Client: The target is the UPF0235 protein DDX75_09460 from Planctomycetota.

Target sequence: MSDTGLIYVVKDGRIVLNIKVIPGSSKSELAGIYNGMIKAKVSVAPEKGKANQALVELLSEKFNIPKSQIAITSGLTSKIKQVSIKHSANVLDLILSIGK

Starting nanobody: QVQLVESGGGLVQAGGSLRLSCAASGRTSSLKVIGWYRQAPGKQRELVAAITTTGEEIYGDFVKGRFTISRGNAKNTVYLQMNSLSVEDTAVYYCAATSRDIDFLGRGNPSDWDYWGQGTQVTVSS

Predicted structure:
């Protein structure tokens, strides 16, 4: 019935999230919340690193922030990635709207 | 062996604020994380907030920026400042602590916590 809502971490002016990356989609999109994490669908790239680049581009567009404010801090080769984003009230509001 | 004692609960009008305190005593030097869960009637416990010894603040999304967790100067006392309360925040709030070095990001599982307080009631009236 109810699942765990998104869990986020705040430290040193940044928001840290776990993101479950789901390959094989025809387009990149945020697909809700899973087990405390954001689900992100990304287009499968033919080369290594394309999924990470696609994720950063998706988050930059969705949260309306420069890519320089987004870092994948763990899970570069994993489906579960830890992402660090510069904190602001506007960014937090956008993040929290994903489960709507 | 660790004991956790909550205080600061009570009745408050919607839109109001409360500050919960959790005092940890006993063998507290090994604790890595102290935080708060809440449980409304008929619901499962859910992570509200937690703070690590290195200063990471962990939040559930239903907090919506309204709550802030902090650690007292002396140590082993943790505060939850709750602002802009609504009826949906009515619950028993439990302090919890663990000496485990567990990644709580994306989890929030109550079984990962070693110690629990008895809880303090927060009731938000409309």
């Amino acid at each position: 019935m109810s699942d765990t809502g998104l869990i986020y971490v705040v430290k040193d002016g940044r928001i840290v999230l776990n993101i479950k990356v789901i390959p094989g989609s025809s387009k990149s999109e945020l697909a809700g919340i899973y087990n405390g994490m954001i689900k992100a669908k990304v287009s499968v790239a033919p080369e290594k690193g394309k999924a990470n680049q696609a994720l950063v581009e998706l988050l930059s567009e969705k949260f309306n922030i420069p890519k320089s404010q987004i870092a994948i801090t763990s899970g570069l080769t994993s489906k579960i990635k830890q992402v660090s984003i510069k904190h602001s009230a506007n960014v937090l509001d956008l993040i929290l709207s994903i489960g709507k | 062996q660790v004991q956790l004692v909550e205080s600061g609960g009570g009745l408050v009008q919607a839109g109001g604020s409360l500050r919960l305190s959790c005092a940890a005593s006993g063998r507290t030097s090994s604790l890595k994380v102290i935080g708060w869960y809440r449980q409304a009637p008929g619901k499962q416990r859910e992570l509200v907030a937690a703070i690590t010894t290195t200063g990471e603040e962990i939040y559930g999304d239903f907090v919506k920026g309204r709550f802030t967790i902090s650690r007292g100067n002396a140590k082993n006392t943790v505060y939850l400042q709750m602002n802009s309360l609504s009826v949906e925040d009515t619950a028993v709030y439990y302090c919890a602590a663990t000496s485990r070095d567990i990644d709580f990001l994306g989890r929030g599982n109550p079984s990962d916590w070693d110690y629990w307080g008895q809880g303090t009631q927060v009731t938000v009236s409309s």

Consultant: Every structure and binding outcome here is computed, not measured.

Client: Numbering each chain sequentially, the first trial gives the binder Phe104Asp + Leu105Met + Arg107Lys, all in CDR3. Leu105 packs against target Tyr8, Val9, Val16, Leu17, Asn18 and Gln82, with a backbone hydrogen bond to Asn18. Phe104 grazes target Ile7, and Arg107 grazes target Thr4, Ile7 and Asn35. What happens?

Consultant: The calculation disfavors it, so the starting design stays. Lys107 rests on target Asn35, but Asp104 and Met105 hold no lasting contact. Losing the loop's grip on a largely hydrophobic patch is the likely cost.

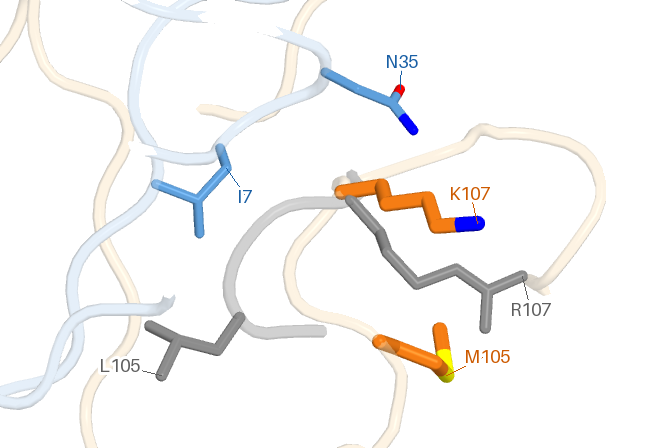
Leu105Met + Arg107Lys near target Ile7 and Asn35, with the old binder overlaid on the new pose, old side chains gray, new ones orange and target residues blue. These views use one predicted model apiece and draw its polar contacts as dashes; the text goes by what most predictions agree on, which may be fewer bonds.

Client: What about Thr54Asp + Ile58Val + Asp112Gly? In CDR2, Thr54 has a backbone hydrogen bond to target Lys11, and Ile58 lies against target Val9. Asp112, in CDR3, has no stable contact.

Consultant: The calculation is indifferent, and the swaps are dropped. Asp54 forms a salt bridge with target Lys11 and Val58 still meets target Val9, apparently an even exchange.

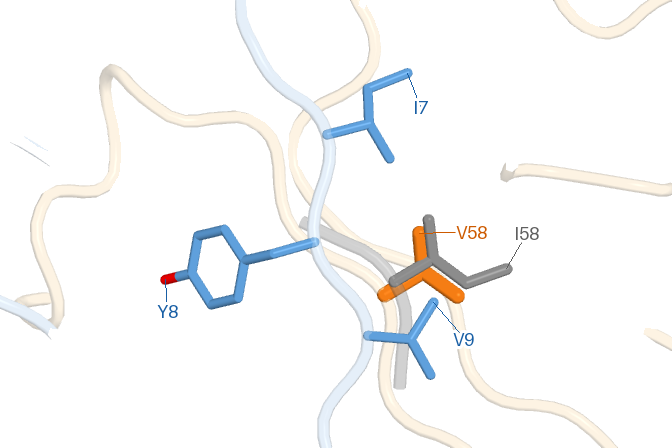
Ile58Val beside target Ile7, Tyr8 and Val9.

Client: And Thr98Val + Arg107Phe, in CDR3? Thr98 doesn't engage the target, and Arg107 has only those glancing contacts.

Consultant: This pair is favored by the calculation and becomes the best design so far. Neither new residue holds a target contact, but binder Phe104 gains packing on target Ile7, while binder Leu105 loses its packing on target Asn18. The benefit may come indirectly, through the loop's shape.

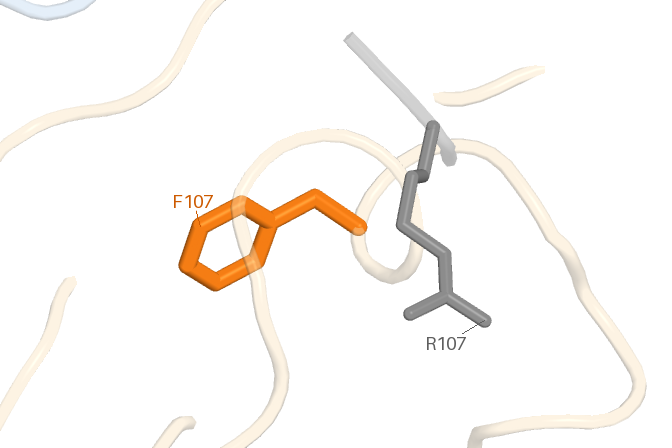
Arg107Phe, with the old binder overlaid on the new pose.

Client: From that design, how does Gly55Lys + Asp112Lys fare? Gly55, in CDR2, brushes target Val10 and Lys11, and Asp112 still has no target partner.

Consultant: It comes out about level and isn't kept. Lys55 only grazes target Val10. Binder Phe104 picks up target Met37 while binder Glu56 loses its salt bridge to target Lys11, changes that may offset each other.

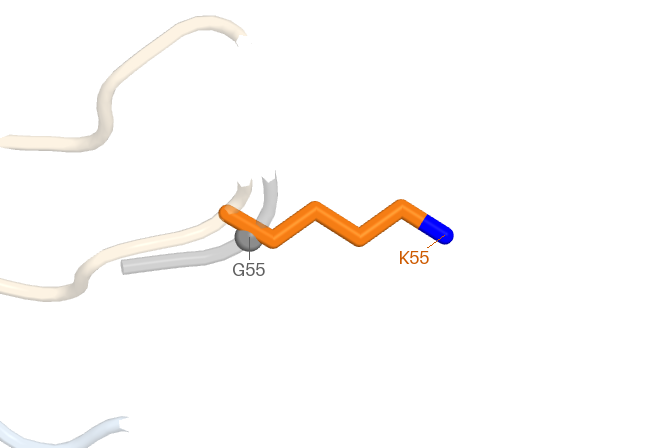
Gly55Lys on the binder.

Client: Take Thr54Lys + Leu105Pro + Trp113Tyr. Thr54 now just brushes target Lys11, Leu105 sits against target Asn35, and Trp113 in CDR3 has no lasting contact.

Consultant: Neither favored nor disfavored, so nothing carries forward. The new residues keep their predecessors' contacts, and the same Phe104 gain and Glu56 loss appear on the binder. Proline seems tolerable at 105 in this combination.

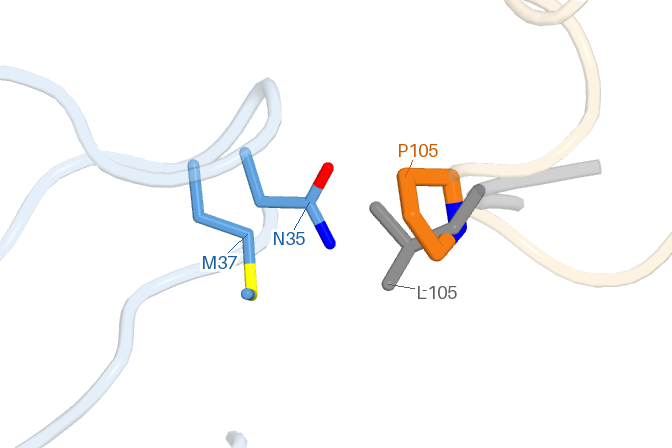
Leu105Pro near target Asn35 and Met37.

Client: What of Ile58Gly + Leu105Pro? Ile58 lightly touches target Ile7, Tyr8 and Val9, and Leu105 meets target Asn35.

Consultant: The calculation strongly disfavors it. No reliable binding arrangement emerges, so there are no contacts to read. Flexible glycine and restrictive proline both alter backbone preferences, and together they may unsettle the two loops.

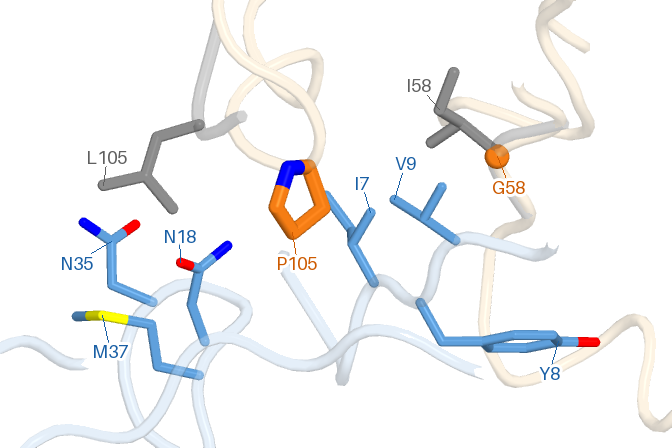
Ile58Gly + Leu105Pro overlaid on the earlier pose, near target Ile7, Tyr8, Val9 and Asn35.

Client: Suppose it's Gly55Lys + Ile58Gly + Leu105Pro, also replacing the glycine that skims target Val10 and Lys11?

Consultant: That is heavily disfavored too, again without a dependable placement. The added lysine doesn't rescue the pair.

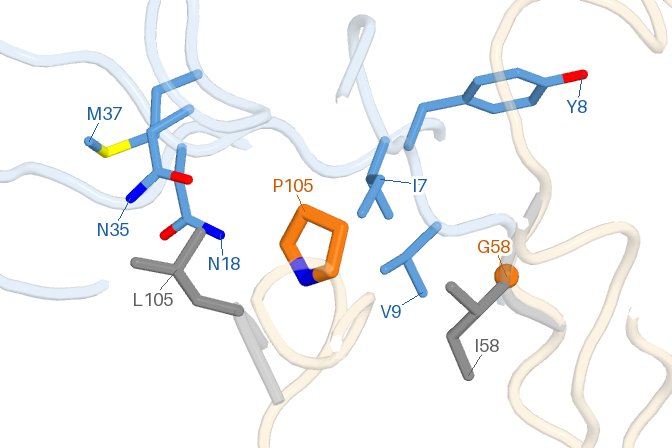
Ile58Gly + Leu105Pro in this variant, overlaid on the earlier pose near target Tyr8, Val9, Asn35 and Met37.

Client: How about Glu56Asp + Ile58Val + Tyr59Asn, all in CDR2? Glu56 packs against target Val9 and Lys11 and makes that salt bridge, and Ile58 has its light contacts. Tyr59 lies on target Tyr8 and Val10, hydrogen-bonding to Tyr8 backbone to backbone.

Consultant: It is disfavored by a wide margin, and the pose is uncertain. Valine at 58 is tolerated in an earlier trial, so suspicion falls on the shorter acid at 56 or the lost ring at 59.

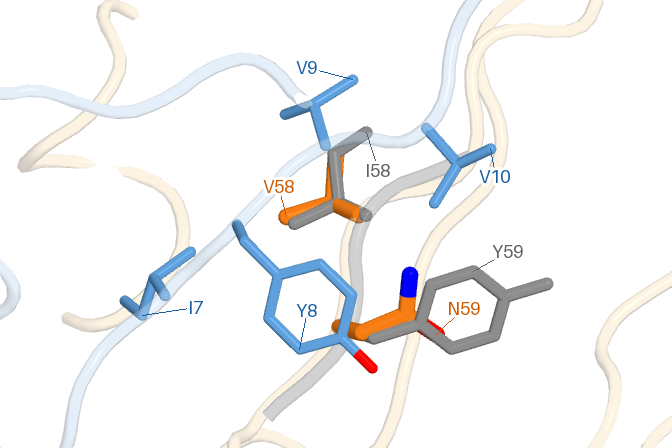
Ile58Val + Tyr59Asn beside target Ile7, Tyr8, Val9 and Val10.

Client: And Val33Ile + Glu56Met + Ile58Gly? Val33 in CDR1 has no stable contact, while Glu56 and Ile58 lie along the target strand from Ile7 to Lys11.

Consultant: The calculation disfavors this one. Ile33 stays unengaged, Met56 keeps target Val9 but loses Lys11, and Gly58 grazes target Tyr8 and Val9. Binder Phe104 gains target Val16, Leu17 and Gln82, evidently not enough. Methionine may suit the lysine's surroundings less well than glutamate does.

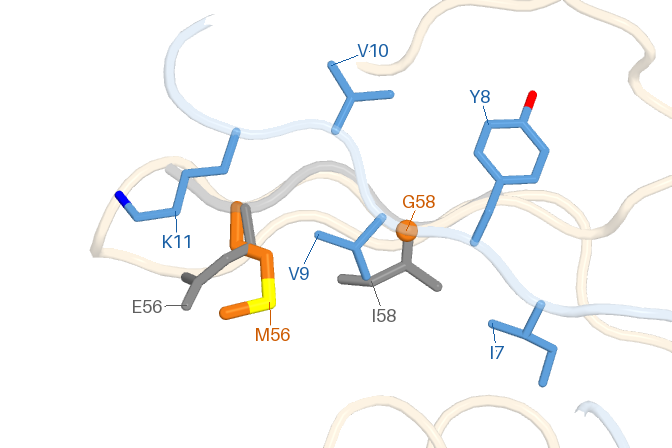
Glu56Met + Ile58Gly along target Ile7 through Lys11.

Client: What does Phe104Asp + Gly108Ala do? Phe104 packs against target Ile7, Val9, Asn18 and Gly36, and Gly108, also in CDR3, skims target Ile7.

Consultant: It is strongly disfavored, with no trustworthy pose. A charged aspartate is probably a poor substitute for a ring against isoleucine and valine, though the alanine could contribute.

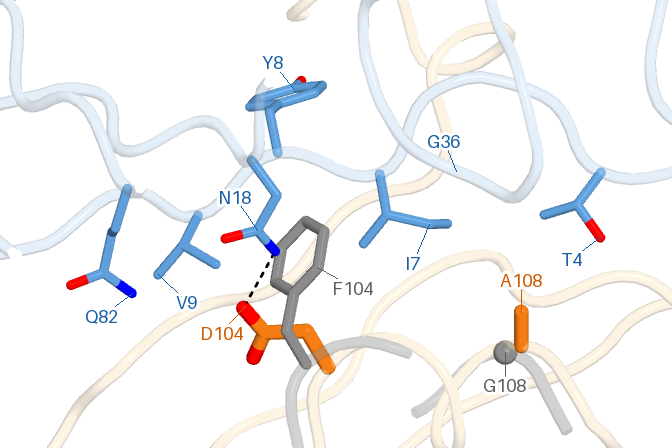
Phe104Asp + Gly108Ala near target Ile7, Val9, Asn18 and Gly36.

Client: Then Tyr59Arg + Gly108Lys, replacing the ring on target Tyr8 and Val10 and the glycine by target Ile7?

Consultant: The calculation sharply disfavors it and can't place the binder reliably. Both swaps bring long, charged side chains to mostly nonpolar spots, and either could be responsible.

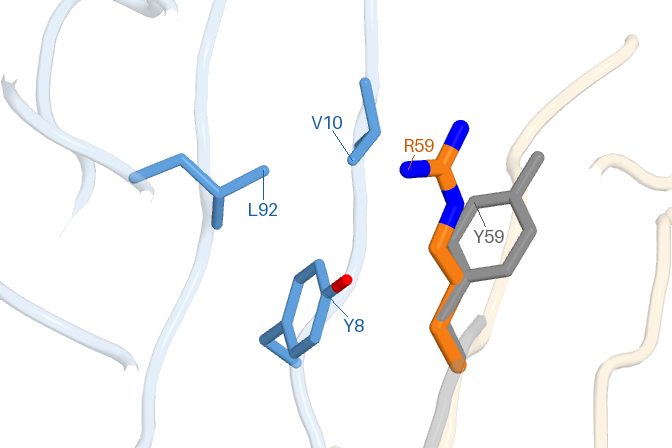
Tyr59Arg near target Tyr8, Val10 and Leu92.

Client: Consider Glu57Thr + Leu105Phe + Gly108Glu. Glu57 in CDR2 pairs its backbone with that of target Val10, Leu105 meets target Asn35, and Gly108 brushes target Ile7.

Consultant: Heavily disfavored, and no clear pose results. Larger residues might crowd CDR3, but that can't be separated from the swap at 57.

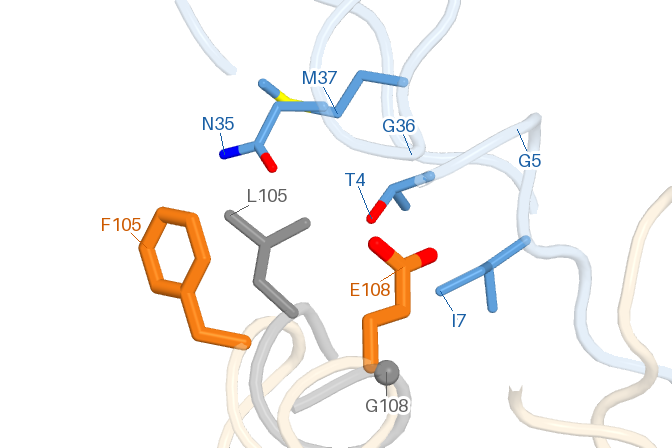
Leu105Phe + Gly108Glu overlaid on the earlier pose, near target Ile7, Asn35, Gly36 and Met37.

Client: What about Val98Thr + Asp103Ser? Neither CDR3 residue has a steady hold on the target.

Consultant: The calculation sees little difference, so the best design so far stands. The new residues don't engage either, though binder Thr54 regains its backbone hydrogen bond to target Lys11. Since reverting 98 costs little here, Phe107 probably explains more of the earlier gain.

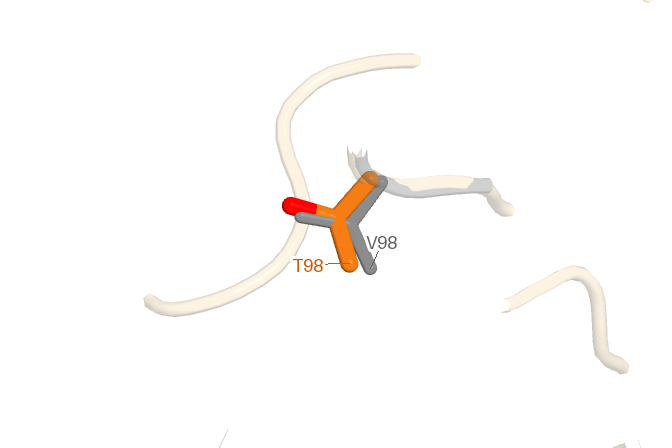
Val98Thr on the binder.

Client: And Thr54Trp + Glu57Trp? Thr54 grazes target Lys11, and Glu57 has its backbone bond to target Val10.

Consultant: That pair is strongly disfavored by the calculation, leaving the placement uncertain. Two bulky rings may prevent CDR2 from lying close along the target strand.

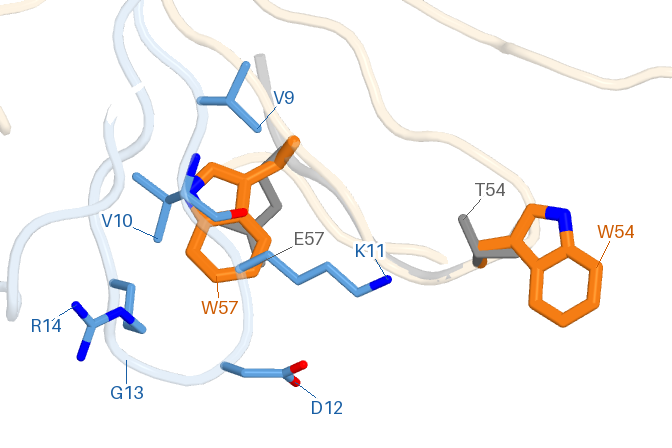
Thr54Trp + Glu57Trp overlaid on the earlier pose, along target Val9 through Arg14.

Client: How does Thr54Glu + Gly108Tyr do, given that the old residues only brush target Lys11 and Ile7, respectively?

Consultant: The calculation disfavors it greatly. Yet Tyr108 packs against target Thr4, Ile7, Asn35 and Gly36, and hydrogen-bonds to the Gly36 backbone. Glu54 gains a salt bridge to target Lys11 as binder Glu56 loses its own. These contacts don't explain so large a drop.

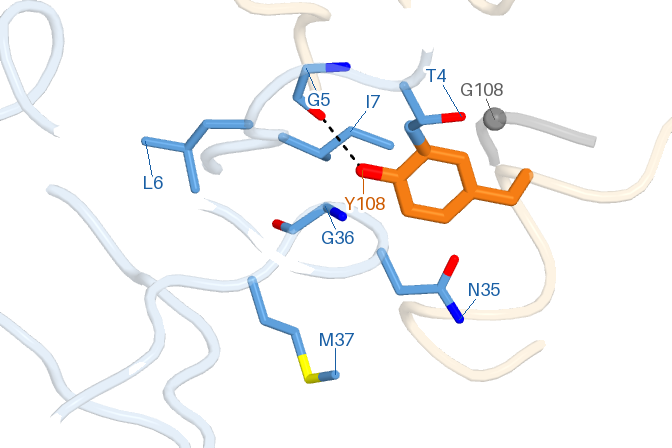
Gly108Tyr near target Thr4, Ile7, Asn35 and Gly36.

Client: What happens with Glu57Ala + Leu105Pro, at the backbone bond to target Val10 and the packing on target Asn35?

Consultant: It is sharply disfavored, without a reliable pose. Alanine can make the same backbone bond in principle, so perhaps glutamate supports the local shape, or proline is costly in this combination.

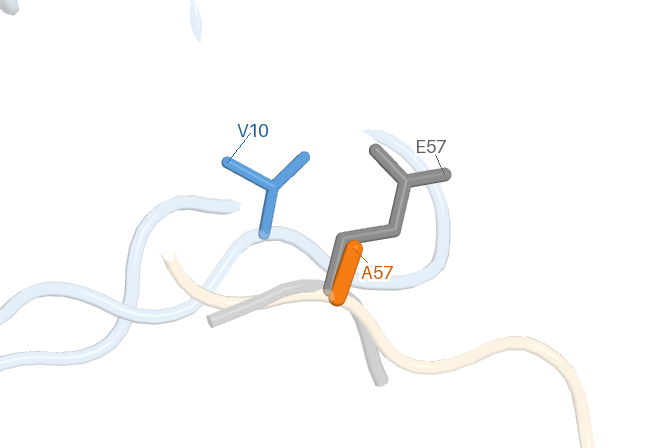
Glu57Ala overlaid on the earlier pose, beside target Val10.

Client: Take Thr54Lys + Ile58Gly + Asp103Gly. Thr54 skims target Lys11, Ile58 skims target Ile7, Tyr8 and Val9, and Asp103 has no lasting contact.

Consultant: The calculation favors it, making it the best design so far. Lys54 has a backbone hydrogen bond to target Lys11, Gly58 grazes target Tyr8 and Val9, and Gly103 stays unengaged. Binder Gly65 gains a backbone hydrogen bond to target Tyr8, and binder Phe104 trades target Ile7 for Val16 and Gln82. Binder Glu56 loses its salt bridge and its packing on target Val9. The glycines may let the loops settle differently, but no single swap can take the credit.

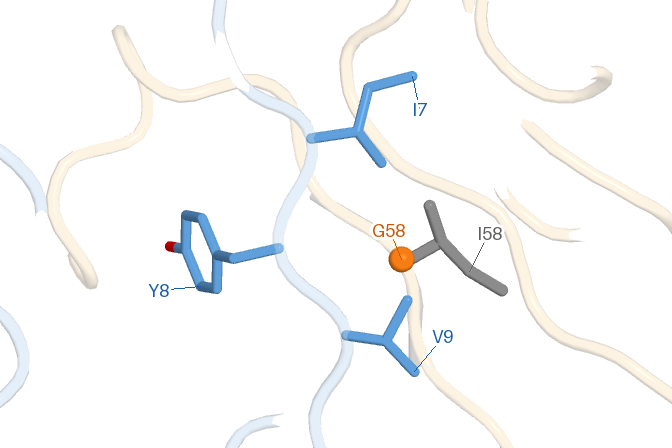
Ile58Gly beside target Ile7, Tyr8 and Val9.

Client: From there, what about Lys54Thr + Glu56Met? Lys54 has that backbone bond, and Glu56 still rests against target Lys11.

Consultant: It is strongly disfavored. Thr54 keeps the bond and Met56 packs against target Val9 and Lys11, while binder Leu105 loses target Gly36. Such modest contact changes don't account for the size of the loss.

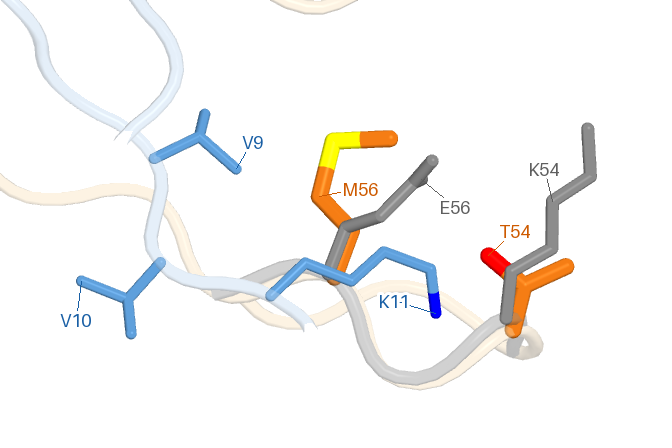
Lys54Thr + Glu56Met beside target Val9, Val10 and Lys11.

Client: And Gly55Val + Tyr59Val + Leu105Gln? Gly55 brushes target Val10 and Lys11, Tyr59 still holds target Tyr8 and Val10, and Leu105 now packs against target Asn18, Gly36 and Met37.

Consultant: The calculation heavily disfavors it and finds no dependable pose. Removing the ring while making 105 polar plausibly weakens packing in both loops.

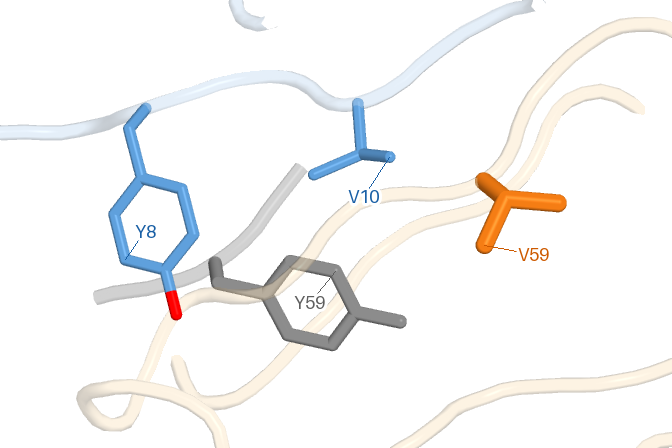
Tyr59Val overlaid on the earlier pose, beside target Tyr8 and Val10.

Client: Which design is best overall?

Consultant: The one carrying Thr98Val + Arg107Phe and Thr54Lys + Ile58Gly + Asp103Gly. It is strongly favored over the start, and its predicted interface is confident.

Final nanobody: QVQLVESGGGLVQAGGSLRLSCAASGRTSSLKVIGWYRQAPGKQRELVAAITTKGEEGYGDFVKGRFTISRGNAKNTVYLQMNSLSVEDTAVYYCAAVSRDIGFLGFGNPSDWDYWGQGTQVTVSS

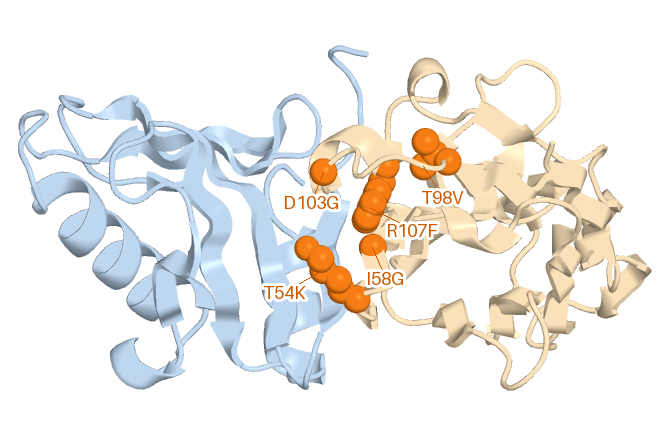
The whole final complex, with the target pale blue, the binder pale orange and side chains that differ from the start as orange spheres.

Client: So what does this target want from a binder?

Consultant: The predictions favor backbone pairing along its strand: binder Glu57 with target Val10, and binder Tyr59 with target Tyr8. Backbone hydrogen bonds from binder Lys54, Asp61 and Gly65 to target Lys11, Leu6 and Tyr8, respectively, extend that seam. The framework adds packing, with Leu47 on target Ile7 and Lys64 on target Leu96, although Lys64 sits near the like charge of target Lys100.

For binder side chains, they favor tyrosine at 59, a hydrophobic ring at 104 against target Val9, Val16 and Gln82, and leucine at 105 beside target Asn18, Gly36 and Met37. They also favor keeping glutamate at 56 and 57, though the salt bridge from 56 is dispensable. Phe107 seems to help indirectly, while glycine at 58 and proline at 105 depend on the accompanying swaps.

They disfavor designs with aspartate at 104 or with Glu56, Glu57, Tyr59 or Gly108 replaced, even when the replacement adds contacts. Those swaps always come with others, so each preference remains an inference.